The target is the Rhs element Vgr protein from Idiomarina, possibly a single domain of it.

Target sequence: MYQAIELYGSAVTNISAAQLPLRASPTFVYCSTAECYQSFGGGNERAISYPFLGTVIAPESWQRYITQHELVHWFQFYEIGPVSTMMKPEWFREGMAYVYSNAPESDIPEHYLPMMVKYDEWHSDKSWSEIVQDAGDL

Starting minibinder: NPFNEDLVIVAAPPPPVLPERAEPLEEELRPGLADFDPEFLEEYLERMRKFSKALVAAIEEQEEARLEEERERQ

Predicted starting complex, target first:
């Protein structure tokens, strides 16, 4: 219990320090067992976010950067919309999420590294409102 | 109640409010995704329904435990 509350609070603090504008505080469910994770719809993923309902975190995924990663998806859902987000290219969705997660390099699967670079190049010189507007062209 | 040892729910601000229901979100998602990737859509909606049902049950259990503690203090 205490560990999950600390993870969530510090993840929100880091996201705020990066100035990512979250409109709301989504509900996070931190499962300590695989059975809990499966009961919340979990499978082989480390976490799953359901737009406007909440996020479930797998028992092996109690790391701050995973919570930060899912909070970026919540920004995408709120600002771009759930359907529009899901139809965006993976480099946009996951590149943004990894860039702002502060994941340790050793924990980033190699195939996401070029996606992070592509996101960084694409958003350079854009404000957050420009990012949301220009995502409409992707 | 120790029966909820398997999970921690974090929501802020946290009054004991039932979460949003899955049905309105399904109505929003289905028209947009049905032609794009229908197999993904149906799996995702099933997972979403599981999440919603499990979250409501967990919140109701926590509220029952809270009310029982209050009765024991009276």
């Amino acid at each position: 219990m205490y560990q999950a509350i600390e993870l969530y609070g510090s993840a929100v603090t880091n996201i705020s320090a990066a100035q990512l504008p979250l409109r709301a505080s989504p509900t996070f469910v931190y499962c300590s067992t695989a059975e809990c994770y499966q009961s919340f719809g979990g499978g082989n993923e480390r976490a799953i976010s359901y737009p406007f309902l909440g996020t479930v975190i797998a028992p092996e995924s109690w790391q701050r950067y995973i919570t930060q990663h899912e909070l970026v998806h919540w920004f995408q859902f709120y600002e771009i919309g759930p359907v529009s987000t899901m139809m965006k290219p993976e480099w946009f969705r996951e590149g943004m999420a990894y860039v702002y997660s502060n994941a340790p390099e050793s924990d980033i699967p190699e195939h996401y590294l070029p996606m992070m670079v592509k996101y960084d190049e694409w958003h350079s010189d854009k404000s957050w409102s420009e990012i949301v507007q220009d995502a409409g062209d992707l | 109640n120790p029966f909820n040892e398997d999970l921690v729910i974090v929501a802020a601000p946290p009054p004991p409010v039932l979460p949003e229901r899955a049905e309105p979100l399904e109505e929003e998602l289905r028209p947009g995704l049905a032609d794009f990737d229908p197999e993904f859509l149906e799996e995702y909606l099933e997972r979403m329904r599981k999440f919603s049902k499990a979250l409501v049950a967990a919140i109701e259990e926590q509220e029952e435990a809270r009310l029982e503690e209050e009765r024991e203090r009276q």

All structures and outcomes here come from prediction rather than measurement, so real binding may differ.

## Trial 1: Ser52Thr

Ser52Thr, in the binder's second helix, is computed to be unfavorable. The serine has no steady partner, and threonine only grazes target Leu53. Elsewhere, binder Asp6, Val10 and Leu29 lose contact with target Thr33, Ile5 and Pro82, respectively. The local change does not explain these losses, and the starting design remains the current lead.

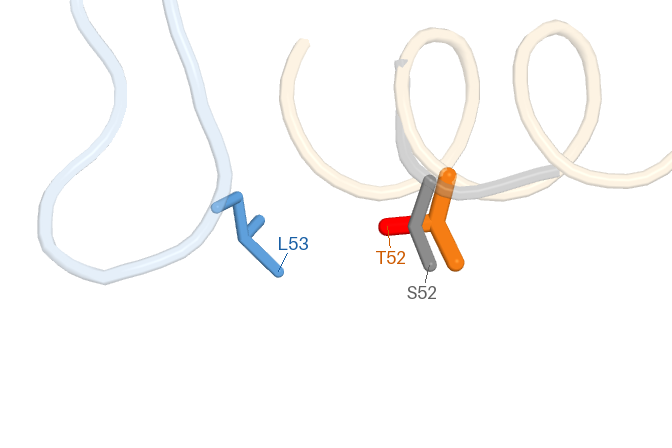
Ser52Thr beside target Leu53, with the old side chain in gray, the new one in orange and target residues in blue. The close-ups each come from a single predicted structure, whose polar contacts are dashed; some don't hold up in repeat predictions, and the text doesn't count them.

## Trial 2: Leu25Val and Glu28Val

Leu25Val and Glu28Val, both in the first helix, together give a predicted loss. Leu25 rests against target Pro51, whereas the shorter valine finds no lasting contact. Glu28 sits at the fringe of target Pro82 and Val83, but Val28 meets target Arg46 as the binder shifts its pose. Either replacement could be responsible, and neither is kept.

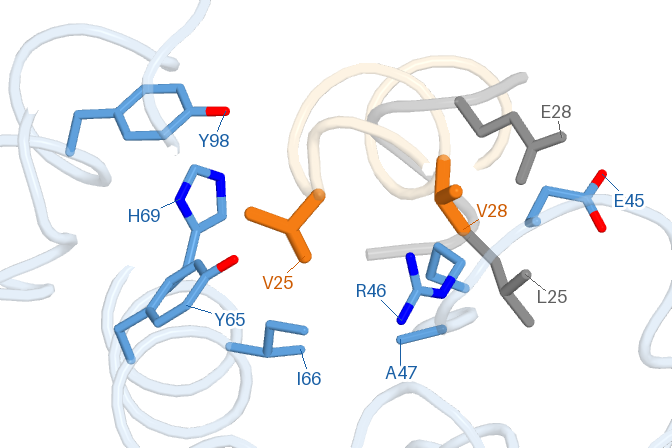
Leu25Val and Glu28Val, with the old binder laid onto the new pose, near target Glu45, Arg46, Tyr65 and His69.

## Trial 3: Glu5Tyr

With Glu5Tyr, predicted binding is essentially unchanged. Both side chains only skim target Ser32 from the binder's opening loop, so the aromatic ring apparently has no surface to cover. Glu5 stays.

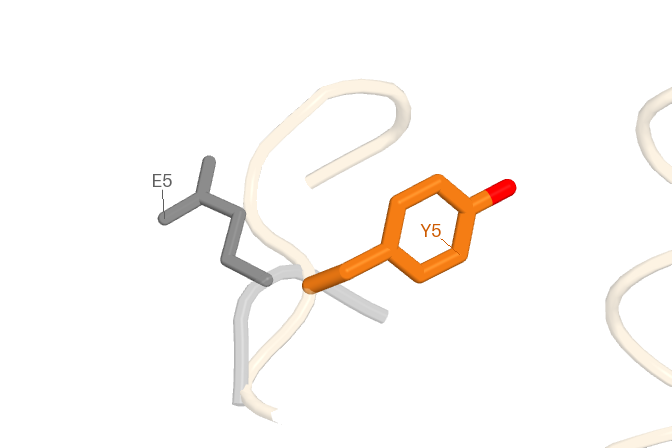
Glu5Tyr, with no target residue close enough to be drawn.

## Trial 4: Arg21Ile

Arg21Ile raises predicted affinity. Arginine at this first-helix position hardly reaches target Leu53, while isoleucine settles against both Leu53 and Phe52. A branched hydrocarbon plausibly suits that greasy patch better than a long, charged side chain. Binder Ala11 also gains contact with target Ser25 and a backbone hydrogen bond to Thr27, and binder Pro13 meets Thr27 too. This becomes the current lead.

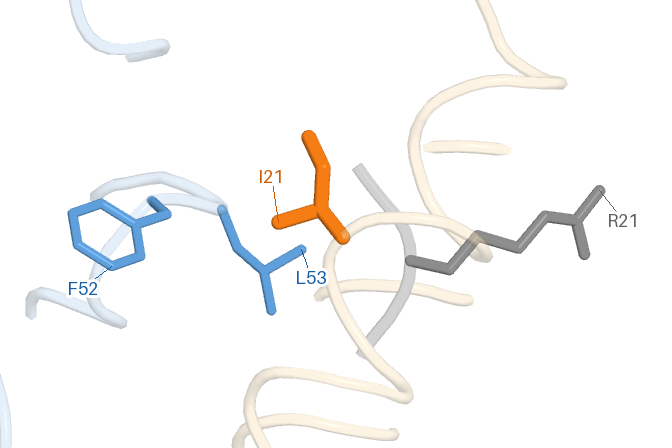
Arg21Ile with target Phe52 and Leu53, the old binder laid onto the new pose.

## Trial 5: Leu25Asp and Arg47Tyr

Leu25Asp with Arg47Tyr produces a large predicted loss. In the current lead, Leu25 lies against target Pro51, Leu53 and Pro82, while Arg47, on the second helix, touches target Gly41 and Tyr50 and forms a salt bridge with Glu45. The variant cannot be placed reliably, so its contacts are unknown. Putting a charge on a nonpolar patch and removing a salt bridge could each be costly, but this pair cannot separate them. Both are dropped.

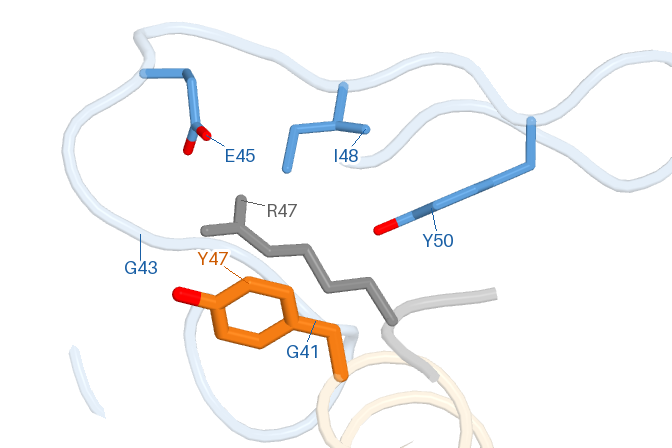
Arg47Tyr, with the variant laid onto the earlier design's pose, near target Gly41, Glu45, Ile48 and Tyr50.

## Trial 6: Val8Glu

Val8Glu ranks level with the current lead. Val8 belongs to the binder's strand, hydrogen bonding backbone to backbone with target Tyr30 and touching Met1 and Ala4. Glutamate preserves all this, reaches target Trp62 and adds hydrogen bonds to the Met1 and Ala4 backbones. The cost of taking a carboxylate out of water may cancel the benefit of those bonds. Val8 is retained.

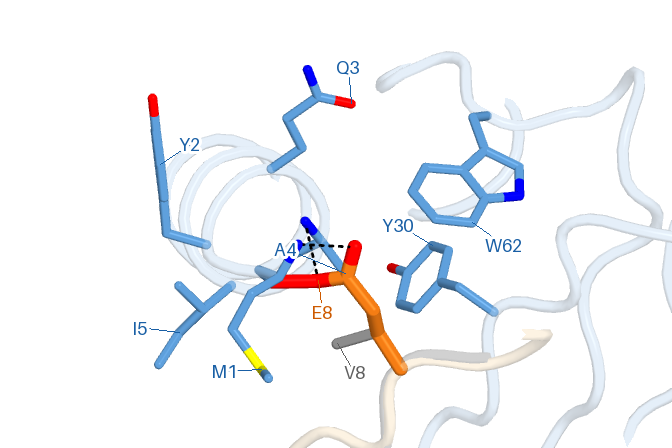
Val8Glu among target residues including Met1, Ala4, Tyr30 and Trp62.

## Trial 7: Ala11Asn

Predicted binding is improved by Ala11Asn, in the loop just past the binder's strand. Asparagine keeps alanine's contact with target Ser25 and the backbone hydrogen bond to Thr27. It also nestles against target Pro26 and forms hydrogen bonds with Tyr8 and the Pro26 backbone. The likely reason for the gain is that a short, neutral amide can reach polar partners that a methyl group cannot use. Asn11 joins the current lead.

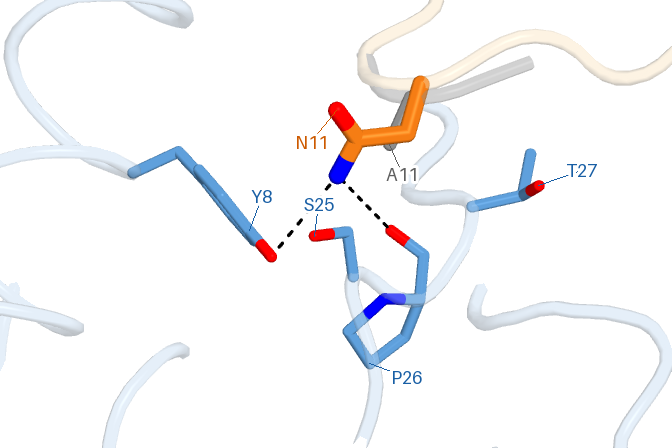
Ala11Asn with target Tyr8, Ser25, Pro26 and Thr27.

## Trial 8: Asp37Phe and Ser52Thr

The combination of Asp37Phe and Ser52Thr is computed to be favorable. Asp37, in the loop between the helices, has no stable target contact, but phenylalanine leans on target Met87, whose flexible, sulfur-containing side chain is a good partner for an aromatic ring. Thr52 again only brushes target Leu53, and binder Leu29 gains contact with target Pro82.

Since Ser52Thr ranks worse on its own in the starting design, Phe37 is the more plausible source of the gain, although it is not tested alone. Both replacements are carried into the current lead.

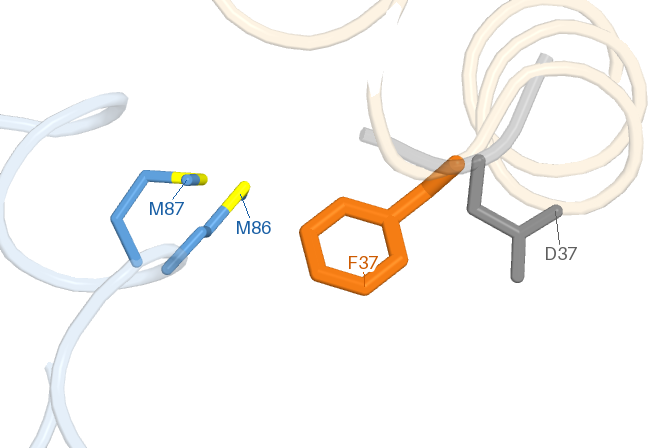
Asp37Phe beside target Met86 and Met87.

## Trial 9: Asp6Asn

Asp6Asn leaves predicted affinity about where it was. This residue, just before the binder's strand, hydrogen bonds to target Ser32 through its backbone. Asparagine does the same and adds contact with target Thr33. The negative charge seems dispensable, as expected for a main-chain interaction, and the current lead keeps Asp6.

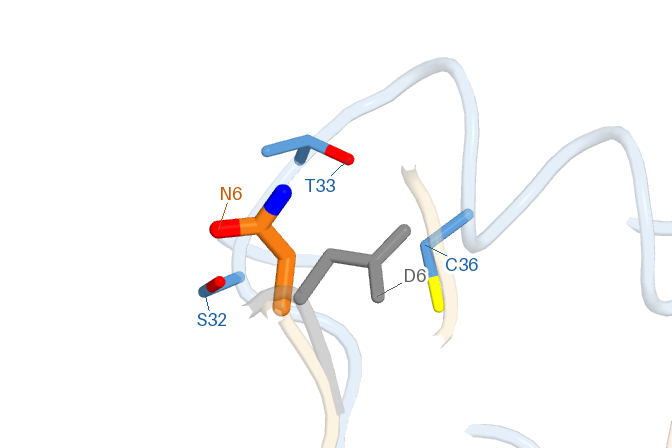
Asp6Asn near target Ser32, Thr33 and Cys36.

## Trial 10: Leu7Val

Leu7Val brings neither a predicted gain nor a loss. From the binder's strand, leucine contacts target Val29, Cys36 and Phe40; valine holds the latter two but falls short of Val29. Elsewhere, binder Lys50 picks up a hydrogen bond to the backbone of target Gln38. A smaller hydrophobic residue appears adequate here, but is not adopted.

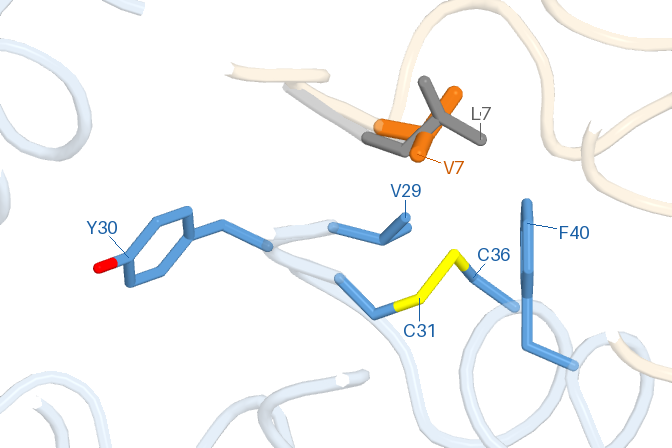
Leu7Val near target Val29, Cys36 and Phe40.

## Trial 11: Phe3Pro and Asn11Gly

Predicted affinity falls with Phe3Pro and Asn11Gly. Neither residue at binder position 3 engages the target steadily, though neighboring Pro2 now meets target Cys36 and Ser39. Gly11 retains the backbone hydrogen bond to target Thr27 but gives up asparagine's interactions with Tyr8, Ser25 and Pro26. That would fit the benefit seen from Ala11Asn, although an effect of Pro3 cannot be excluded. The pair is discarded.

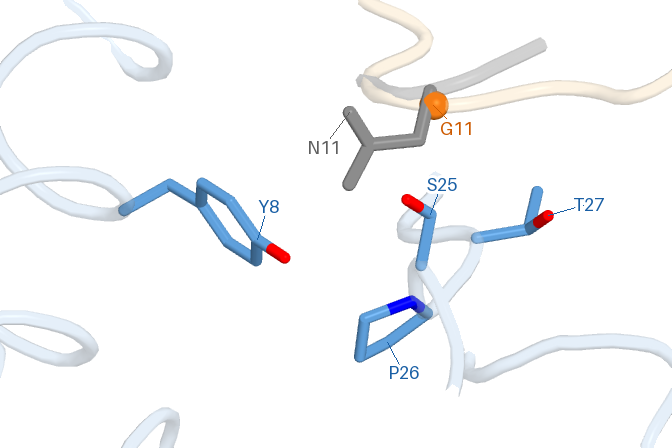
Asn11Gly with target Tyr8, Ser25, Pro26 and Thr27.

## Trial 12: Leu7Val and Val8Ala

Leu7Val together with Val8Ala ranks about the same as the current lead. Val7 loses target Val29 and Ala8 loses target Ala4, but the backbone pairing with Tyr30 survives. Binder Val10 now touches target Ala4 and Ile5, perhaps compensating for the trimmed side chains. The current lead stands.

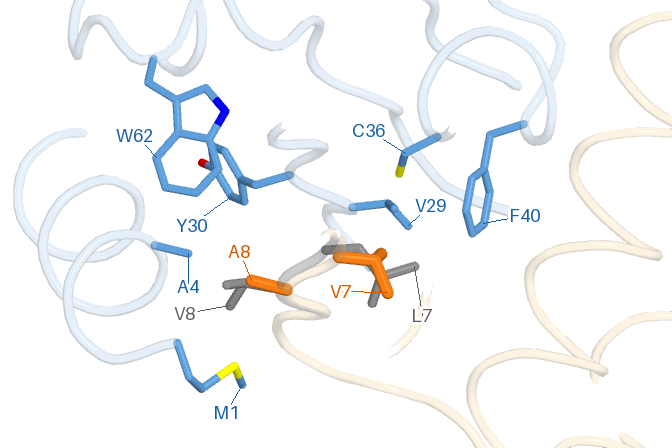
Leu7Val and Val8Ala near target Met1, Ala4, Val29, Tyr30, Cys36 and Phe40.

## Trial 13: Asp6Asn and Val8Ala

For Asp6Asn plus Val8Ala, predicted binding holds steady. Asn6 keeps the backbone-to-backbone bond with target Ser32, though the additional hydrogen bond to that residue disappears. Ala8 still touches target Met1 and pairs with Tyr30, while binder Val10 takes up the contact with Ala4. Main-chain pairing seems to be what counts here, and neither replacement is kept.

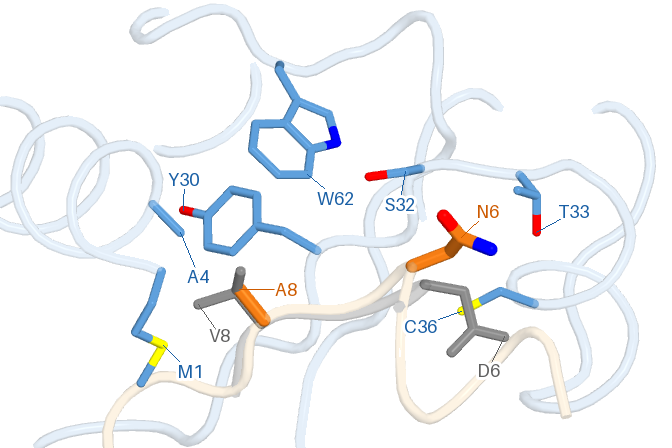
Asp6Asn and Val8Ala near target Met1, Ala4, Tyr30, Ser32 and Thr33.

## Trial 14: Val8Ala

Val8Ala alone is computed to be neutral. Contact with target Ala4 goes, this time without binder Val10 stepping in, while the Met1 contact and Tyr30 pairing remain. Valine, glutamate and alanine all rank alike, which suggests that position 8 contributes mainly through its backbone. Valine stays in place.

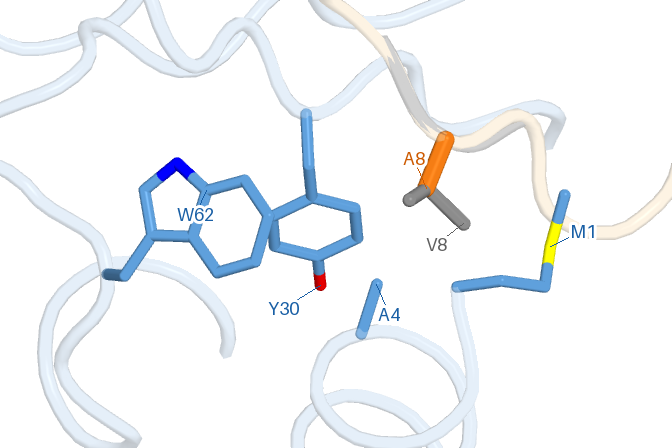
Val8Ala with target Met1, Ala4, Tyr30 and Trp62.

## Trial 15: Phe51Val

Predicted affinity falls sharply with Phe51Val. From the second helix, Phe51 fills a largely hydrophobic site formed by target Val29, Phe40, Tyr50, Leu53, Gly54 and Val56. Valine reaches only Phe40 and Tyr50. The first helix also loosens, with binder Ala22 leaving target Leu53 and binder Leu25 leaving Pro51 and Pro82.

Being nonpolar is evidently not enough here: the ring's bulk probably both fills the site and helps seat the two helices. Phe51 is retained.

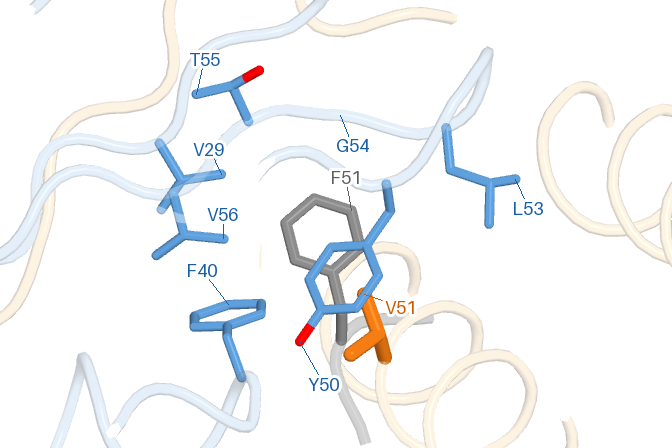
Phe51Val in the site lined by target Val29, Phe40, Tyr50, Leu53, Gly54, Thr55 and Val56.

## Trial 16: Arg47Phe

Arg47Phe ranks far worse than the current lead. Arginine runs along target Gly41, Ile48 and Tyr50 and forms a salt bridge with Glu45, whereas phenylalanine retains only Gly41. Binder Ile21 and Ala22 also lose their hold on the target's Phe52–Leu53 patch, and new contacts from binder Phe37 and Lys50 do not make up the difference.

A rigid, uncharged ring apparently cannot stand in for a flexible chain with a positive tip. This suggests that Arg47Tyr could have contributed to the loss in trial 5. Arg47 stays.

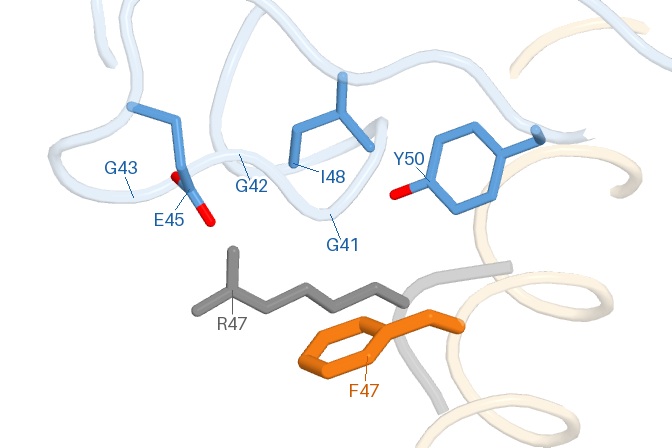
Arg47Phe near target Gly41, Glu45, Ile48 and Tyr50.

## Trial 17: Arg47Val and Lys50Asn

Predicted binding is reduced by Arg47Val and Lys50Asn, both in the second helix. Val47 touches only target Tyr50, with no salt bridge to Glu45, and Asn50 lacks lysine's contact with target Gly41. Binder Ala22 and Leu25 again lose contacts with the target. The result agrees with a need for Arg47, but the share due to Asn50 is unknown. Neither is carried forward.

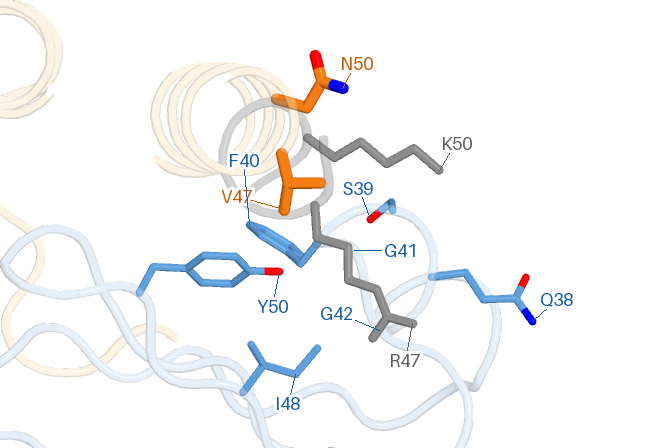
Arg47Val and Lys50Asn near target Phe40, Gly41, Ile48 and Tyr50.

## Trial 18: Ala54Val

Ala54Val makes no appreciable difference to predicted affinity. Alanine in the second helix already touches target Phe40, and valine extends that contact to Ser39. Binder Lys50 meanwhile trades target Gly41 for Ser39. There seems to be room for extra bulk but little reward for it, so Ala54 remains.

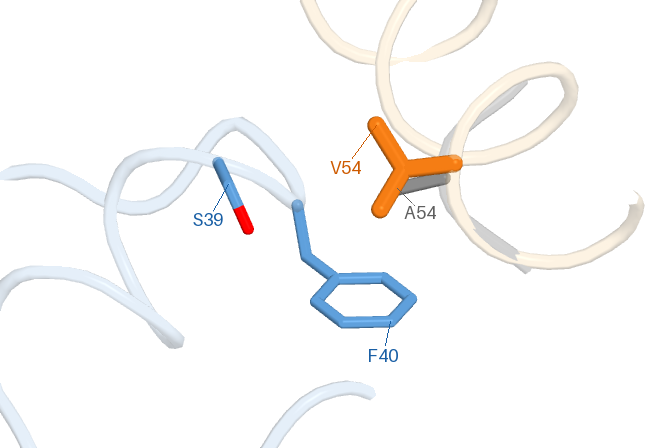
Ala54Val beside target Ser39 and Phe40.

## Trial 19: Asp6Asn and Leu7Val

Combining Asp6Asn with Leu7Val leaves predicted binding effectively unchanged. Asn6 adds a hydrogen bond to target Ser32 and contact with Thr33, while Val7 keeps target Cys36 and Phe40 but loses Val29. Each replacement is neutral alone, and the pair offers no advantage over the current lead.

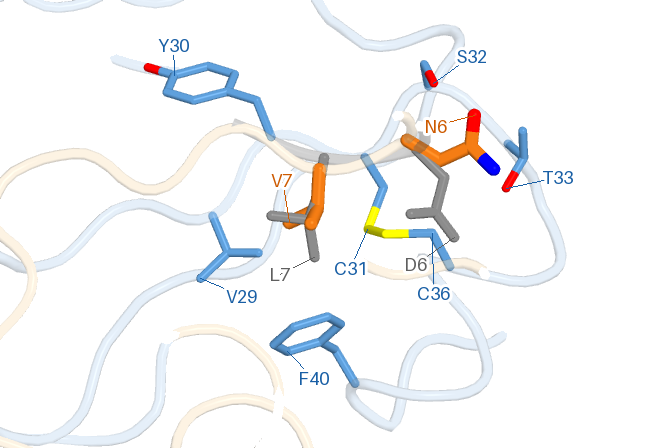
Asp6Asn and Leu7Val near target Val29, Ser32, Thr33, Cys36 and Phe40.

## The resulting design

The best design overall comes from trial 8 and carries Ala11Asn, Arg21Ile, Asp37Phe and Ser52Thr. It ranks far better than the starting design, and its interface is predicted with confidence.

Final sequence: NPFNEDLVIVNAPPPPVLPEIAEPLEEELRPGLADFFPEFLEEYLERMRKFTKALVAAIEEQEEARLEEERERQ

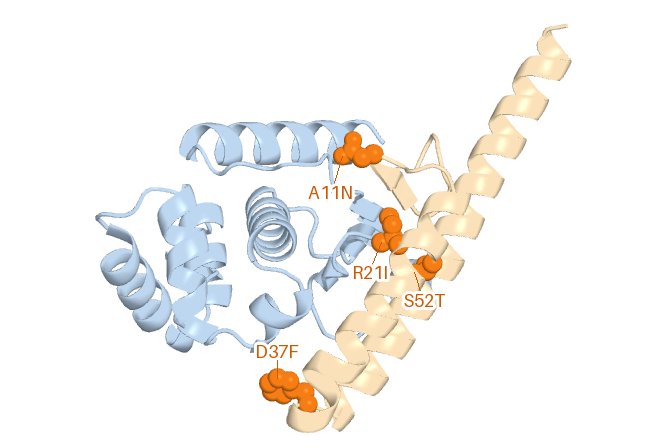
The whole final complex, with the target in pale blue, the binder in pale orange and side chains that differ from the start as orange spheres.

## What the predictions favor

On the second helix, the predictions favor a large aromatic residue at binder position 51, filling the site between target Phe40, Tyr50 and Leu53, and arginine at 47, within reach of target Glu45. Binder Tyr44 and Met48 also lie against target Tyr50, but are untested.

Around these anchors, the target's nonpolar surfaces appear to want hydrophobic partners: isoleucine at binder position 21 for Phe52 and Leu53, probably leucine at 25 for Pro51 and Pro82, and probably phenylalanine at 37 for Met87. The evidence for the last two comes only from paired replacements, and Thr52 has no demonstrated benefit.

Binder residues 6, 8 and 10 pair through their backbones with target Ser32, Tyr30 and Phe28. The side chains tried at positions 6 to 8 make little predicted difference, whereas position 11 favors asparagine, which hydrogen bonds to target Tyr8 and the Pro26 backbone.

The changes to avoid are shrinking Phe51, swapping Arg47 for an uncharged residue and, less certainly, shortening or charging Leu25 or stripping the side chain from Asn11. Extra bulk at binder positions 5 and 54 brings no predicted gain.